Reshaping an antibody interface against an archaeal PUA domain

A surface that mixes aromatic rings, charged side chains and exposed backbone poses a chemical problem: a binder must cover the greasy parts while compensating the polar groups for the water it displaces. The site here was such a surface, on the PUA domain of tRNA-guanine(15) transglycosylase from Methanococcus maripaludis, and the binder was an antibody Fv. All structures and binding effects described here were computed, not measured.

Target sequence: KYRIVIDSSVEEYARAGKSVYSKFVKDCDPELRPFEEVLVVNSDDELLAYGTTILNGRELMEFDYGVAVTLRGGLK

Starting Fv: VH: QVQLVQSGAEVKKPGASVKVSCKGSGYTFTDHMIHWVRQAPGQRLEWIGEIYPGDGEAKYNQKFKGRVTLTVDISASTAYMELSSLRSEDTAVYYCARMEQDPTPYLEIWGQGTLVTVSS VL: DVVMTQSPLSLPVTPGEPASISCRSSQSLLVSSGLNYLNWYLQKPGQSPQLLIYGASNRASGVPDRFSGSGSGTDFTLKISRVEAEDVGVYYCMQGIKAPITFGQGTKVEIK

Predicted starting complex, target first:
Amino acid sequence: KYRIVIDSSVEEYARAGKSVYSKFVKDCDPELRPFEEVLVVNSDDELLAYGTTILNGRELMEFDYGVAVTLRGGLK
Amino acid sequence: QVQLVQSGAEVKKPGASVKVSCKGSGYTFTDHMIHWVRQAPGQRLEWIGEIYPGDGEAKYNQKFKGRVTLTVDISASTAYMELSSLRSEDTAVYYCARMEQDPTPYLEIWGQGTLVTVSS
Amino acid sequence: DVVMTQSPLSLPVTPGEPASISCRSSQSLLVSSGLNYLNWYLQKPGQSPQLLIYGASNRASGVPDRFSGSGSGTDFTLKISRVEAEDVGVYYCMQGIKAPITFGQGTKVEIK
């Protein structure tokens, strides 16, 4: 599935369209590739934003630094 | 303009503690991680740790774990680094720096530095 | 820990001439999107470090175009096409791939 689950602490940031850092990625498909179109959701599977990955799925789960997803739009 | 302004120089005796402040202005304080880096005379820059003001979560260089505590006061837009059980080897300039990620991570904005001198 | 190794450690230069500084990391700094988590800083005498290059090759705002960065993976180079007197100081590379964040030993550039 092309979705990334983020930490609740940055949910409002994602809704505002701010880029999501890898530190806050809680779950994703480890087979995601960089530059994939993804949906950003919270733990309740609510859609927060959408955009493009910068890291692959394994990096997203492991890295503390770097932009995870460049957002094109947030859902306030 | 974005700034990080640190507290003034400190002179301490071995065994004491020091708490350095780093006040951010010109940006939303909770949007960026604050990193702490020190530089002893004639030596390279050394990373102490980081804290995310948004959740207060800190990560430490294991070299300093047990002696360093990083905290934030969001209402004052200020980060703090406290180093305990000071030794003469802790004499250094201590910097705070704000991390930018665009999209790669880098320390773009640095405080002016705080000299901590530990002498008997 | 990722070890960052710079060479040379001391670089006396004549104004107007080019300068080149090498930085090698013990682990790859290249991520899957083709980006490198490698940065260069200049610390002028008595000052805080200032960012010169981020992402291996991108000049920070206000940095003159005589500064350029290149390299990928484990081997990186900072070049100054024509050294000016204001360029003196210590240059550091920094990796942002893995905590603890680490810096090179520094390269002291001075006018001879």
């Amino acid at each position: 599935k092309y979705r990334i689950v983020i930490d609740s602490s940055v949910e409002e940031y994602a809704r505002a369209g701010k880029s999501v850092y890898s530190k806050f990625v809680k779950d994703c498909d480890p087979e995601l590739r960089p530059f994939e179109e993804v949906l950003v959701v919270n733990s309740d599977d609510e859609l927060l934003a959408y955009g493009t990955t910068i890291l692959n799925g394994r990096e997203l789960m492991e890295f503390d630094y770097g932009v995870a997803v460049t957002l094109r739009g947030g859902l306030k | 303009q974005v700034q990080l302004v640190q507290s003034g120089a400190e002179v301490k005796k071995p065994g004491a503690s020091v708490k350095v402040s780093c006040k951010g202005s010109g940006y939303t304080f909770t949007d960026h991680m604050i990193h702490w880096v020190r530089q002893a005379p004639g030596q390279r820059l050394e990373w102490i740790g980081e804290i995310y003001p948004g959740d207060g979560e800190a990560k430490y260089n294991q070299k300093f774990k047990g002696r360093v505590t990083l905290t934030v006061d969001i209402s004052a837009s200020t980060a703090y680094m406290e180093l305990s059980s000071l030794r003469s080897e802790d004499t250094a300039v201590y910097y705070c720096a704000r991390m930018e990620q665009d999209p790669t991570p880098y320390l773009e904005i640095w405080g002016q530095g705080t000299l901590v001198t530990v002498s008997s | 820990d990722v070890v960052m190794t710079q060479s040379p450690l001391s670089l006396p230069v004549t104004p107007g001439e080019p300068a080149s500084i090498s930085c090698r990391s013990s682990q790859s700094l290249l991520v899957s999107s083709g980006l490198n988590y490698l940065n260069w800083y200049l610390q002028k005498p008595g000052q805080s470090p200032q960012l010169l290059i981020y992402g291996a090759s991108n000049r920070a705002s206000g940095v003159p175009d005589r500064f350029s960065g290149s390299g990928s993976g484990t081997d990186f180079t900072l070049k100054i096409s024509r050294v000016e007197a204001e360029d003196v100081g210590v240059y550091y590379c920094m990796q942002g791939i893995k905590a603890p964040i680490t810096f090179g030993q520094g390269t002291k550039v001075e006018i001879k």

Binder residues carry HC for the heavy chain or LC for the light chain, and unprefixed residues belong to the target. Numbering is sequential along each chain and follows no antibody scheme.

In the starting model, target Y65 lay among side chains from both chains and hydrogen bonded to HC E50. The heavy chain also reached Y13, Y21 and F24, while the first light-chain loop covered P34, F35, I54 and L55. Each candidate was built on the best design so far, called the parent.

Bearing HC Q101S and LC V31W, the binder was predicted to bind far less strongly. In CDR-H3, HC Q101 had rested against Y21 and hydrogen bonded to the G66 backbone, whereas the short serine only touched G66. In CDR-L1, tryptophan kept the valine's contact with F63 but exchanged hydrophobic L55 for charged E59. Either change could have been costly.

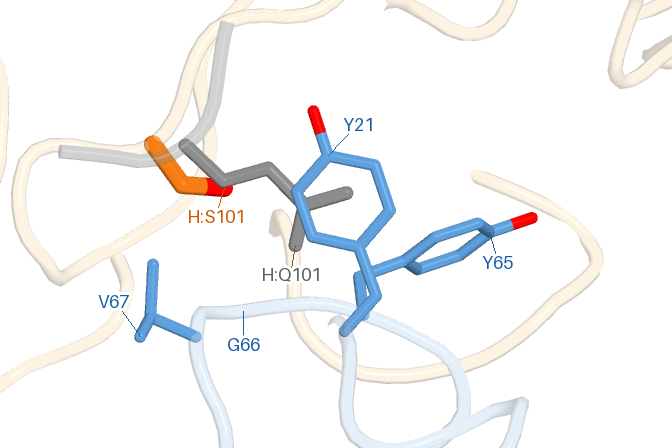
HC Q101S near target Y21, Y65, G66 and V67, with the old side chain gray, the new one orange and target residues blue. These views use one predicted model apiece and draw its polar contacts as dashes; the description keeps to bonds found in a majority of the models.

Pairing HC K59S with HC Q101Y gave looser predicted binding than the parent's. The CDR-H2 lysine's salt bridge to D64 gave way to a serine hydrogen bond with K23. Tyrosine lay against Y21, Y65 and G66 but lacked glutamine's backbone bond, and HC P103 lost hold of V67. Both rejected candidates had given up the G66 bond, hinting that it mattered.

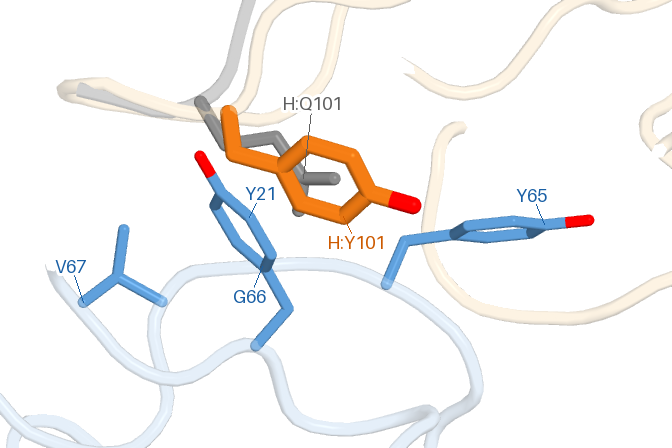
HC Q101Y with target Y21, Y65, G66 and V67.

The HC D102E and LC S33A variant bound better in the model and became the parent. The CDR-H3 aspartate had made no lasting contact, but glutamate, one carbon longer, hydrogen bonded to S19 and Y21 and lay against Y21 and V67. In CDR-L1, alanine gave up serine's bond to the I54 backbone while staying against F35 and I54, nonpolar neighbours suited to a methyl group. This comparison could not divide the credit.

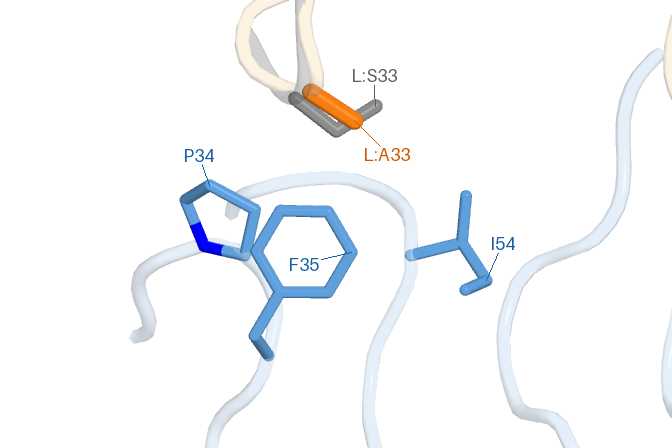
LC S33A beside target P34, F35 and I54.

Predicted binding by the LC K98N variant slightly surpassed that of the parent, so the change was carried forward. The CDR-L3 lysine had only grazed E62, D64 and Y65. Asparagine hydrogen bonded to the D64 backbone, and neighbouring LC I97 gained a main-chain bond to Y65. A short amide plausibly suited this exposed stretch of backbone.

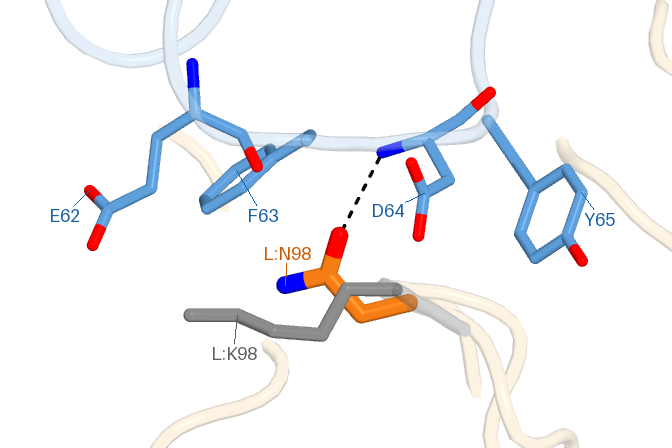
LC K98N with target E62, F63, D64 and Y65.

Following HC Y52I and HC K59R, computed affinity was roughly maintained, and the parent stayed. In CDR-H2, isoleucine touched K23 and F24 where tyrosine had touched V10 and F24. Arginine preserved the D64 salt bridge but brought positive charge near K23. The changes were either individually mild or offset each other.

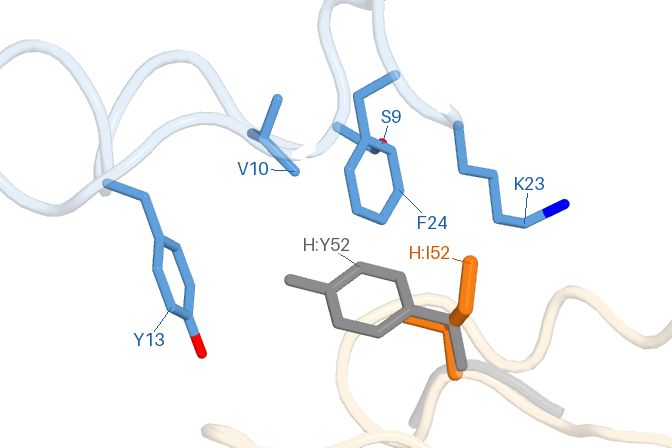
HC Y52I among target V10, Y13, K23 and F24.

Bearing the reversions LC A33S and LC N98K, the binder was expected to bind less strongly. Serine regained its bond to the I54 backbone but lost its packing against that residue, and lysine surrendered the D64 backbone bond. Since asparagine had brought only a slight gain, this plainer loss suggested that alanine contributed too. An extra hydrogen bond need not repay the cost of taking a hydroxyl out of water.

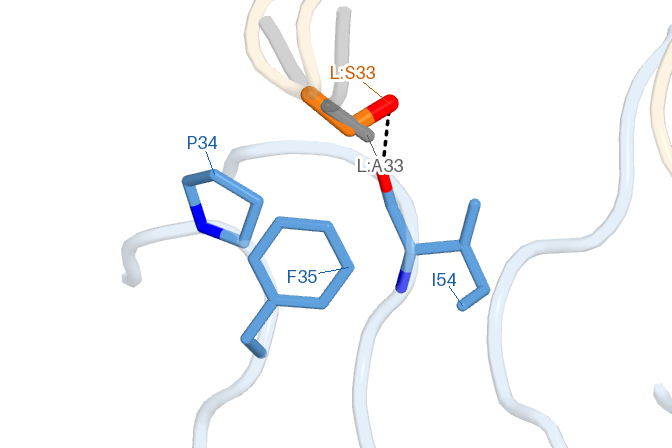
LC A33S beside target P34, F35 and I54.

With HC K59H, predicted binding was practically indistinguishable from that of the parent, which was retained. Histidine lost the D64 salt bridge and merely brushed K23. That bridge therefore seemed to contribute little, as is common when water competes for both charges.

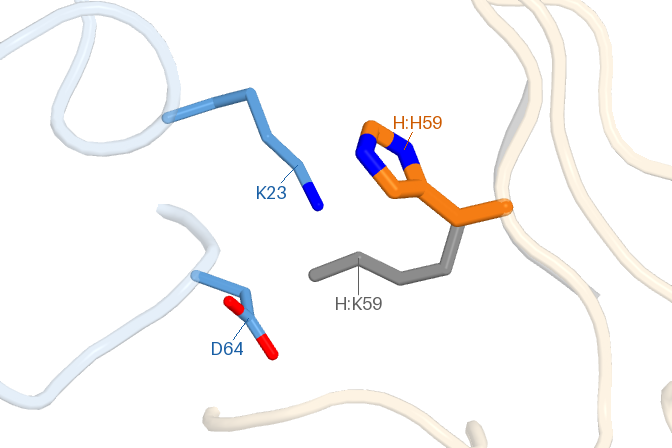
HC K59H with target K23 and D64.

The HC M33W and LC L35Y variant probably bound worse, by the computed estimate. In CDR-H1, tryptophan added Y21 and F24 to methionine's contact with K23, and in CDR-L1 tyrosine settled against I54, which leucine had hardly reached. However, HC T30 and HC D31 lost their bonds to Y13. The added bulk may have displaced the heavy-chain loop.

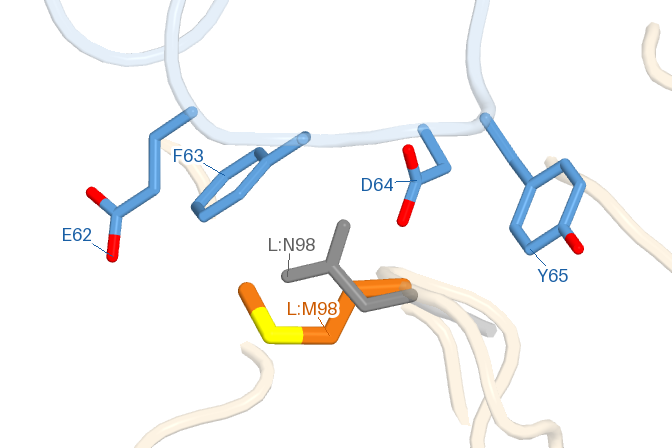
LC N98M with target E62, F63, D64 and Y65.

Correction of order: the candidate combining LC Y37N and LC N98M came before that one, and its modelled binding trailed that of the parent. Asparagine lost the CDR-L1 tyrosine's contact with G66, while methionine exchanged the D64 backbone bond for packing against E62 and F63. Neither change was isolated, and neither candidate was kept.

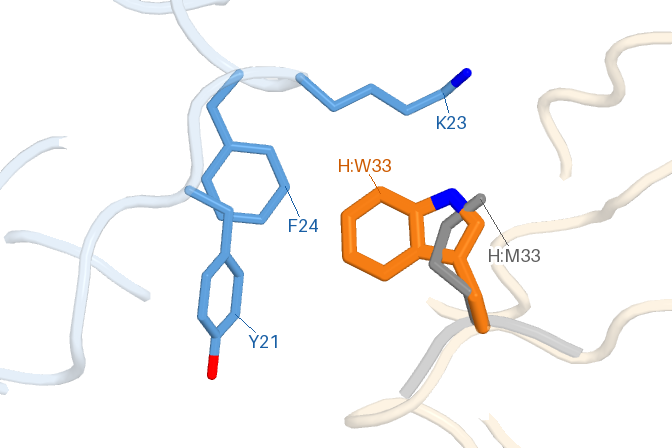
HC M33W with target Y21, K23 and F24.

Following HC Q101E and LC N98K, predicted affinity decreased slightly. Glutamate kept both the Y21 contact and the G66 backbone bond, while lysine again lost the bond to D64, and LC I97 its bond to Y65. The reversion alone could explain a loss this small, so glutamate appeared to be tolerated.

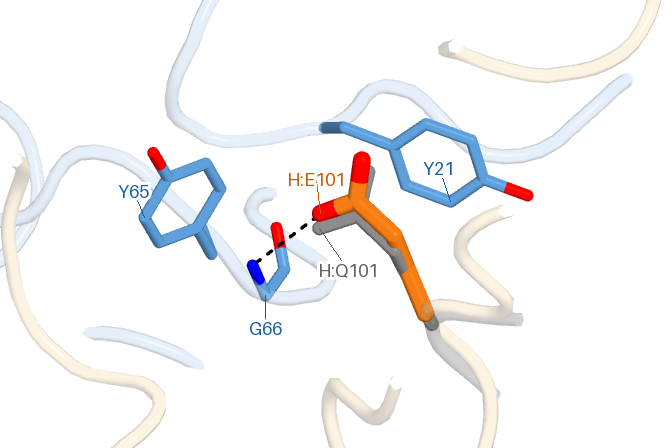
HC Q101E near target Y21, Y65 and G66.

Bearing HC T30M and HC Y52S, the binder had about unchanged predicted strength and was not adopted. HC T30 had bonded to Y13 through its backbone, which methionine could do equally well. Serine gave up the ring's contacts with V10 and F24 but hydrogen bonded to K23, possibly an even trade.

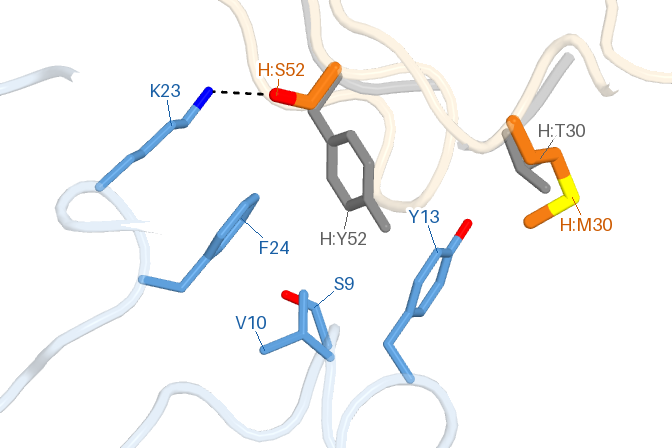
HC Y52S and HC T30M with target V10, Y13, K23 and F24.

Pairing HC Y52F with LC N98K gave slightly tighter predicted binding and a new parent. Phenylalanine kept V10 and F24 and added Y13, although HC D31 let go of that residue. Lysine lost the D64 backbone bond but this time formed a salt bridge with E62. Since the reversion by itself would have undone a small gain, phenylalanine was the likely source of improvement, perhaps because a ring without a hydroxyl fitted this largely nonpolar patch better.

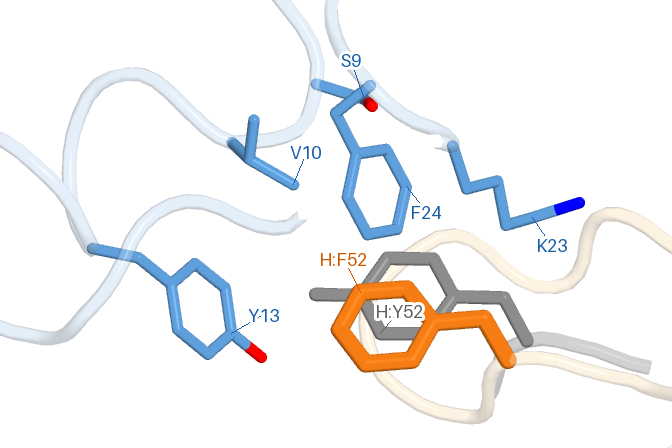
HC Y52F among target V10, Y13, K23 and F24.

The HC E50D variant was predicted to bind about equally, leaving the parent in place. The shorter CDR-H2 acid kept its hydrogen bond to Y65 but lost its packing there and its salt bridge to K23. New contacts from HC D31 and HC F52 may have compensated.

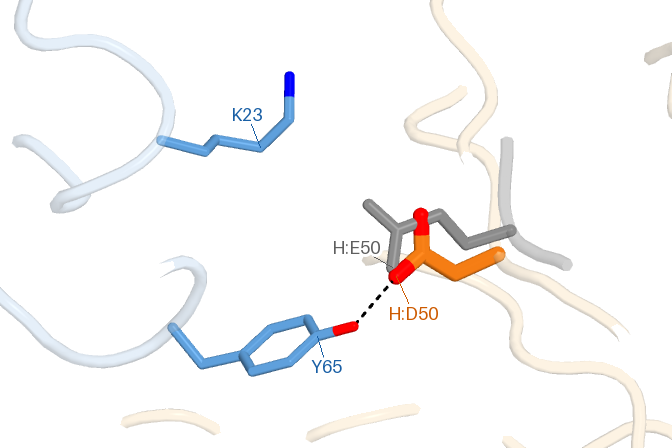
HC E50D with target K23 and Y65.

Computed binding by the LC V31T and LC I101L variant resembled that of the parent, and neither change was kept. Threonine, similar in shape to valine, held L55 but lost F63, which LC Y37 picked up. In CDR-L3, leucine lay against Y65 as isoleucine had. Changes that conserved size seemed acceptable here.

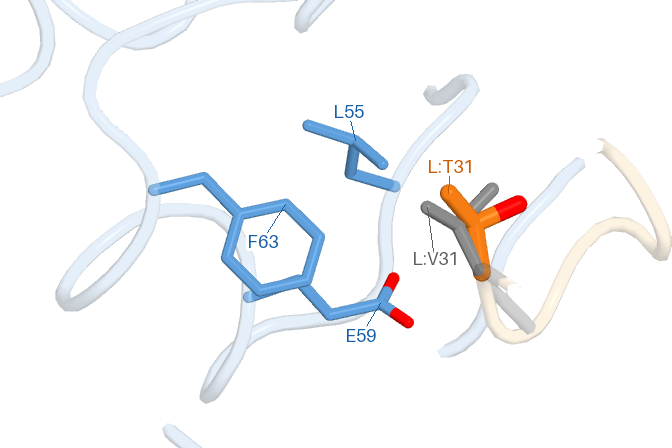
LC V31T near target L55, E59 and F63.

Following HC E102S and LC S32N, modelled affinity decreased. Serine in CDR-H3 lost glutamate's bonds to S19 and Y21 and scarcely reached V67. Asparagine in CDR-L1 stayed against P34 and N56 but lost the side-chain hydrogen bonds to N56 and E59. Two polar networks were weakened together, so neither could be blamed alone.

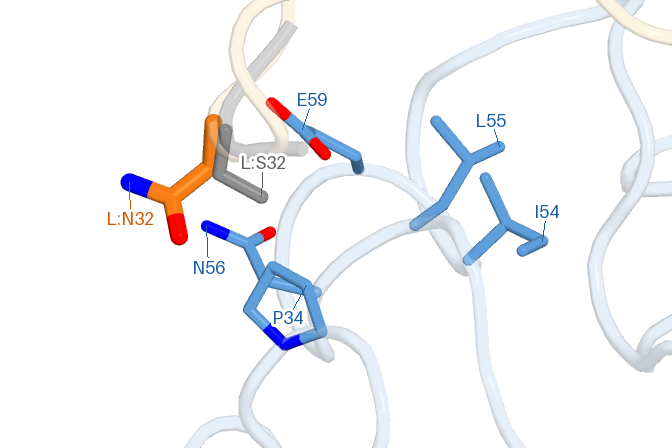
LC S32N with target P34, N56 and E59.

Bearing LC Q27K and LC I97W, the binder was predicted to bind less strongly. Neither residue at LC position 27 engaged the target steadily, and tryptophan kept isoleucine's F63 contact and main-chain bond to D64. HC E102 lost its bond to Y21, but other contacts were gained, leaving no clear explanation.

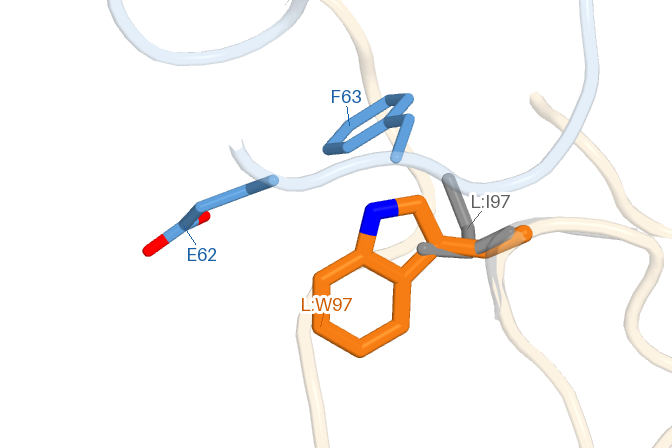
LC I97W beside target E62 and F63.

Together, HC M33W and HC E102Q gave looser computed binding than the parent's. Tryptophan again spread from K23 onto Y21 and F24, while glutamine kept S19 and V67 but lost both of glutamate's interactions with Y21. The missing charge or crowding by tryptophan around Y21 could have been responsible.

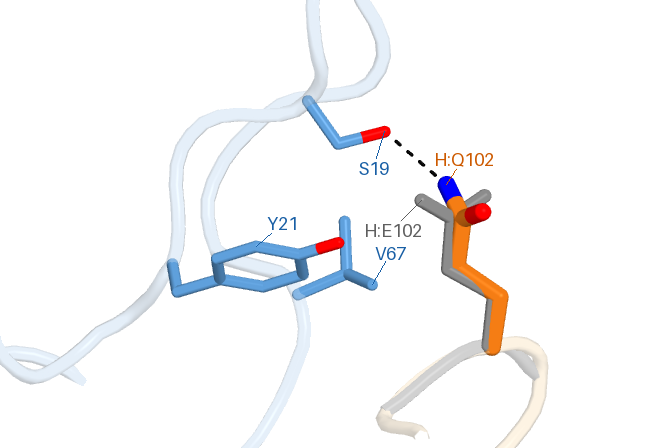
HC E102Q with target S19, Y21 and V67.

The LC I97M and LC A99L variant bound far worse in the model. Methionine still touched F63 but lost the main-chain bond to D64, while leucine kept alanine's backbone bond and added packing against D64 and Y65. Contacts also slipped in CDR-H3 and CDR-L1, suggesting that the reshaped CDR-L3 disturbed the wider fit.

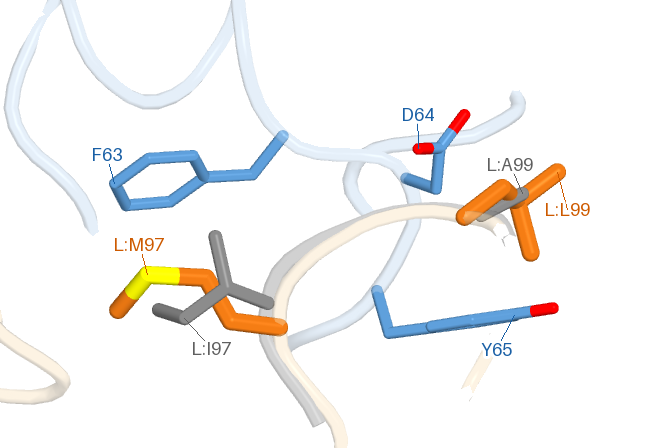
LC I97M and LC A99L with target F63, D64 and Y65.

The best design overall carried HC Y52F, HC D102E and LC S33A, with LC K98 restored, and was predicted to bind far better than the start.

Final Fv: VH: QVQLVQSGAEVKKPGASVKVSCKGSGYTFTDHMIHWVRQAPGQRLEWIGEIFPGDGEAKYNQKFKGRVTLTVDISASTAYMELSSLRSEDTAVYYCARMEQEPTPYLEIWGQGTLVTVSS VL: DVVMTQSPLSLPVTPGEPASISCRSSQSLLVSAGLNYLNWYLQKPGQSPQLLIYGASNRASGVPDRFSGSGSGTDFTLKISRVEAEDVGVYYCMQGIKAPITFGQGTKVEIK

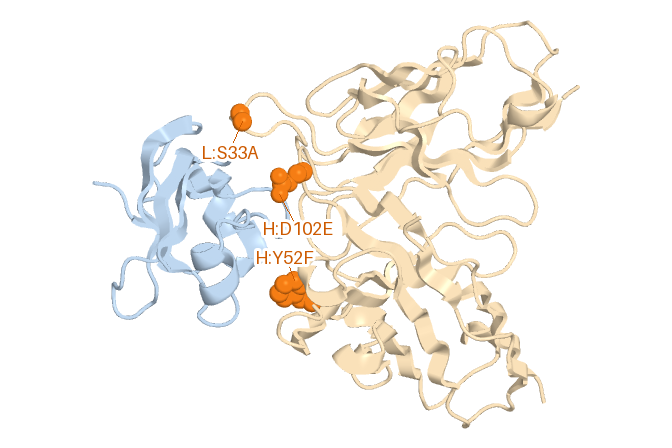
The final complex, with the target pale blue, the binder pale orange and side chains that differ from the start as orange spheres.

The predictions favored keeping target Y65 enclosed by HC H35, HC E50, HC M99, HC P105 and LC I101, with hydrogen bonds to the nearby backbone from HC Q101 and CDR-L3. Around that core, they favored a glutamate long enough to reach S19 and Y21 at HC 102, phenylalanine by a small margin at HC 52, a small hydroxyl at LC 32 and a small nonpolar group at LC 33. HC 30 and HC 59 appeared permissive, and LC 98 accepted asparagine or lysine. Though the evidence came from paired changes, the predictions argued against tryptophan at HC 33, LC 31 or LC 97, against extra bulk at LC 99, and against giving up the hydrogen bonds to G66, S19 and Y21.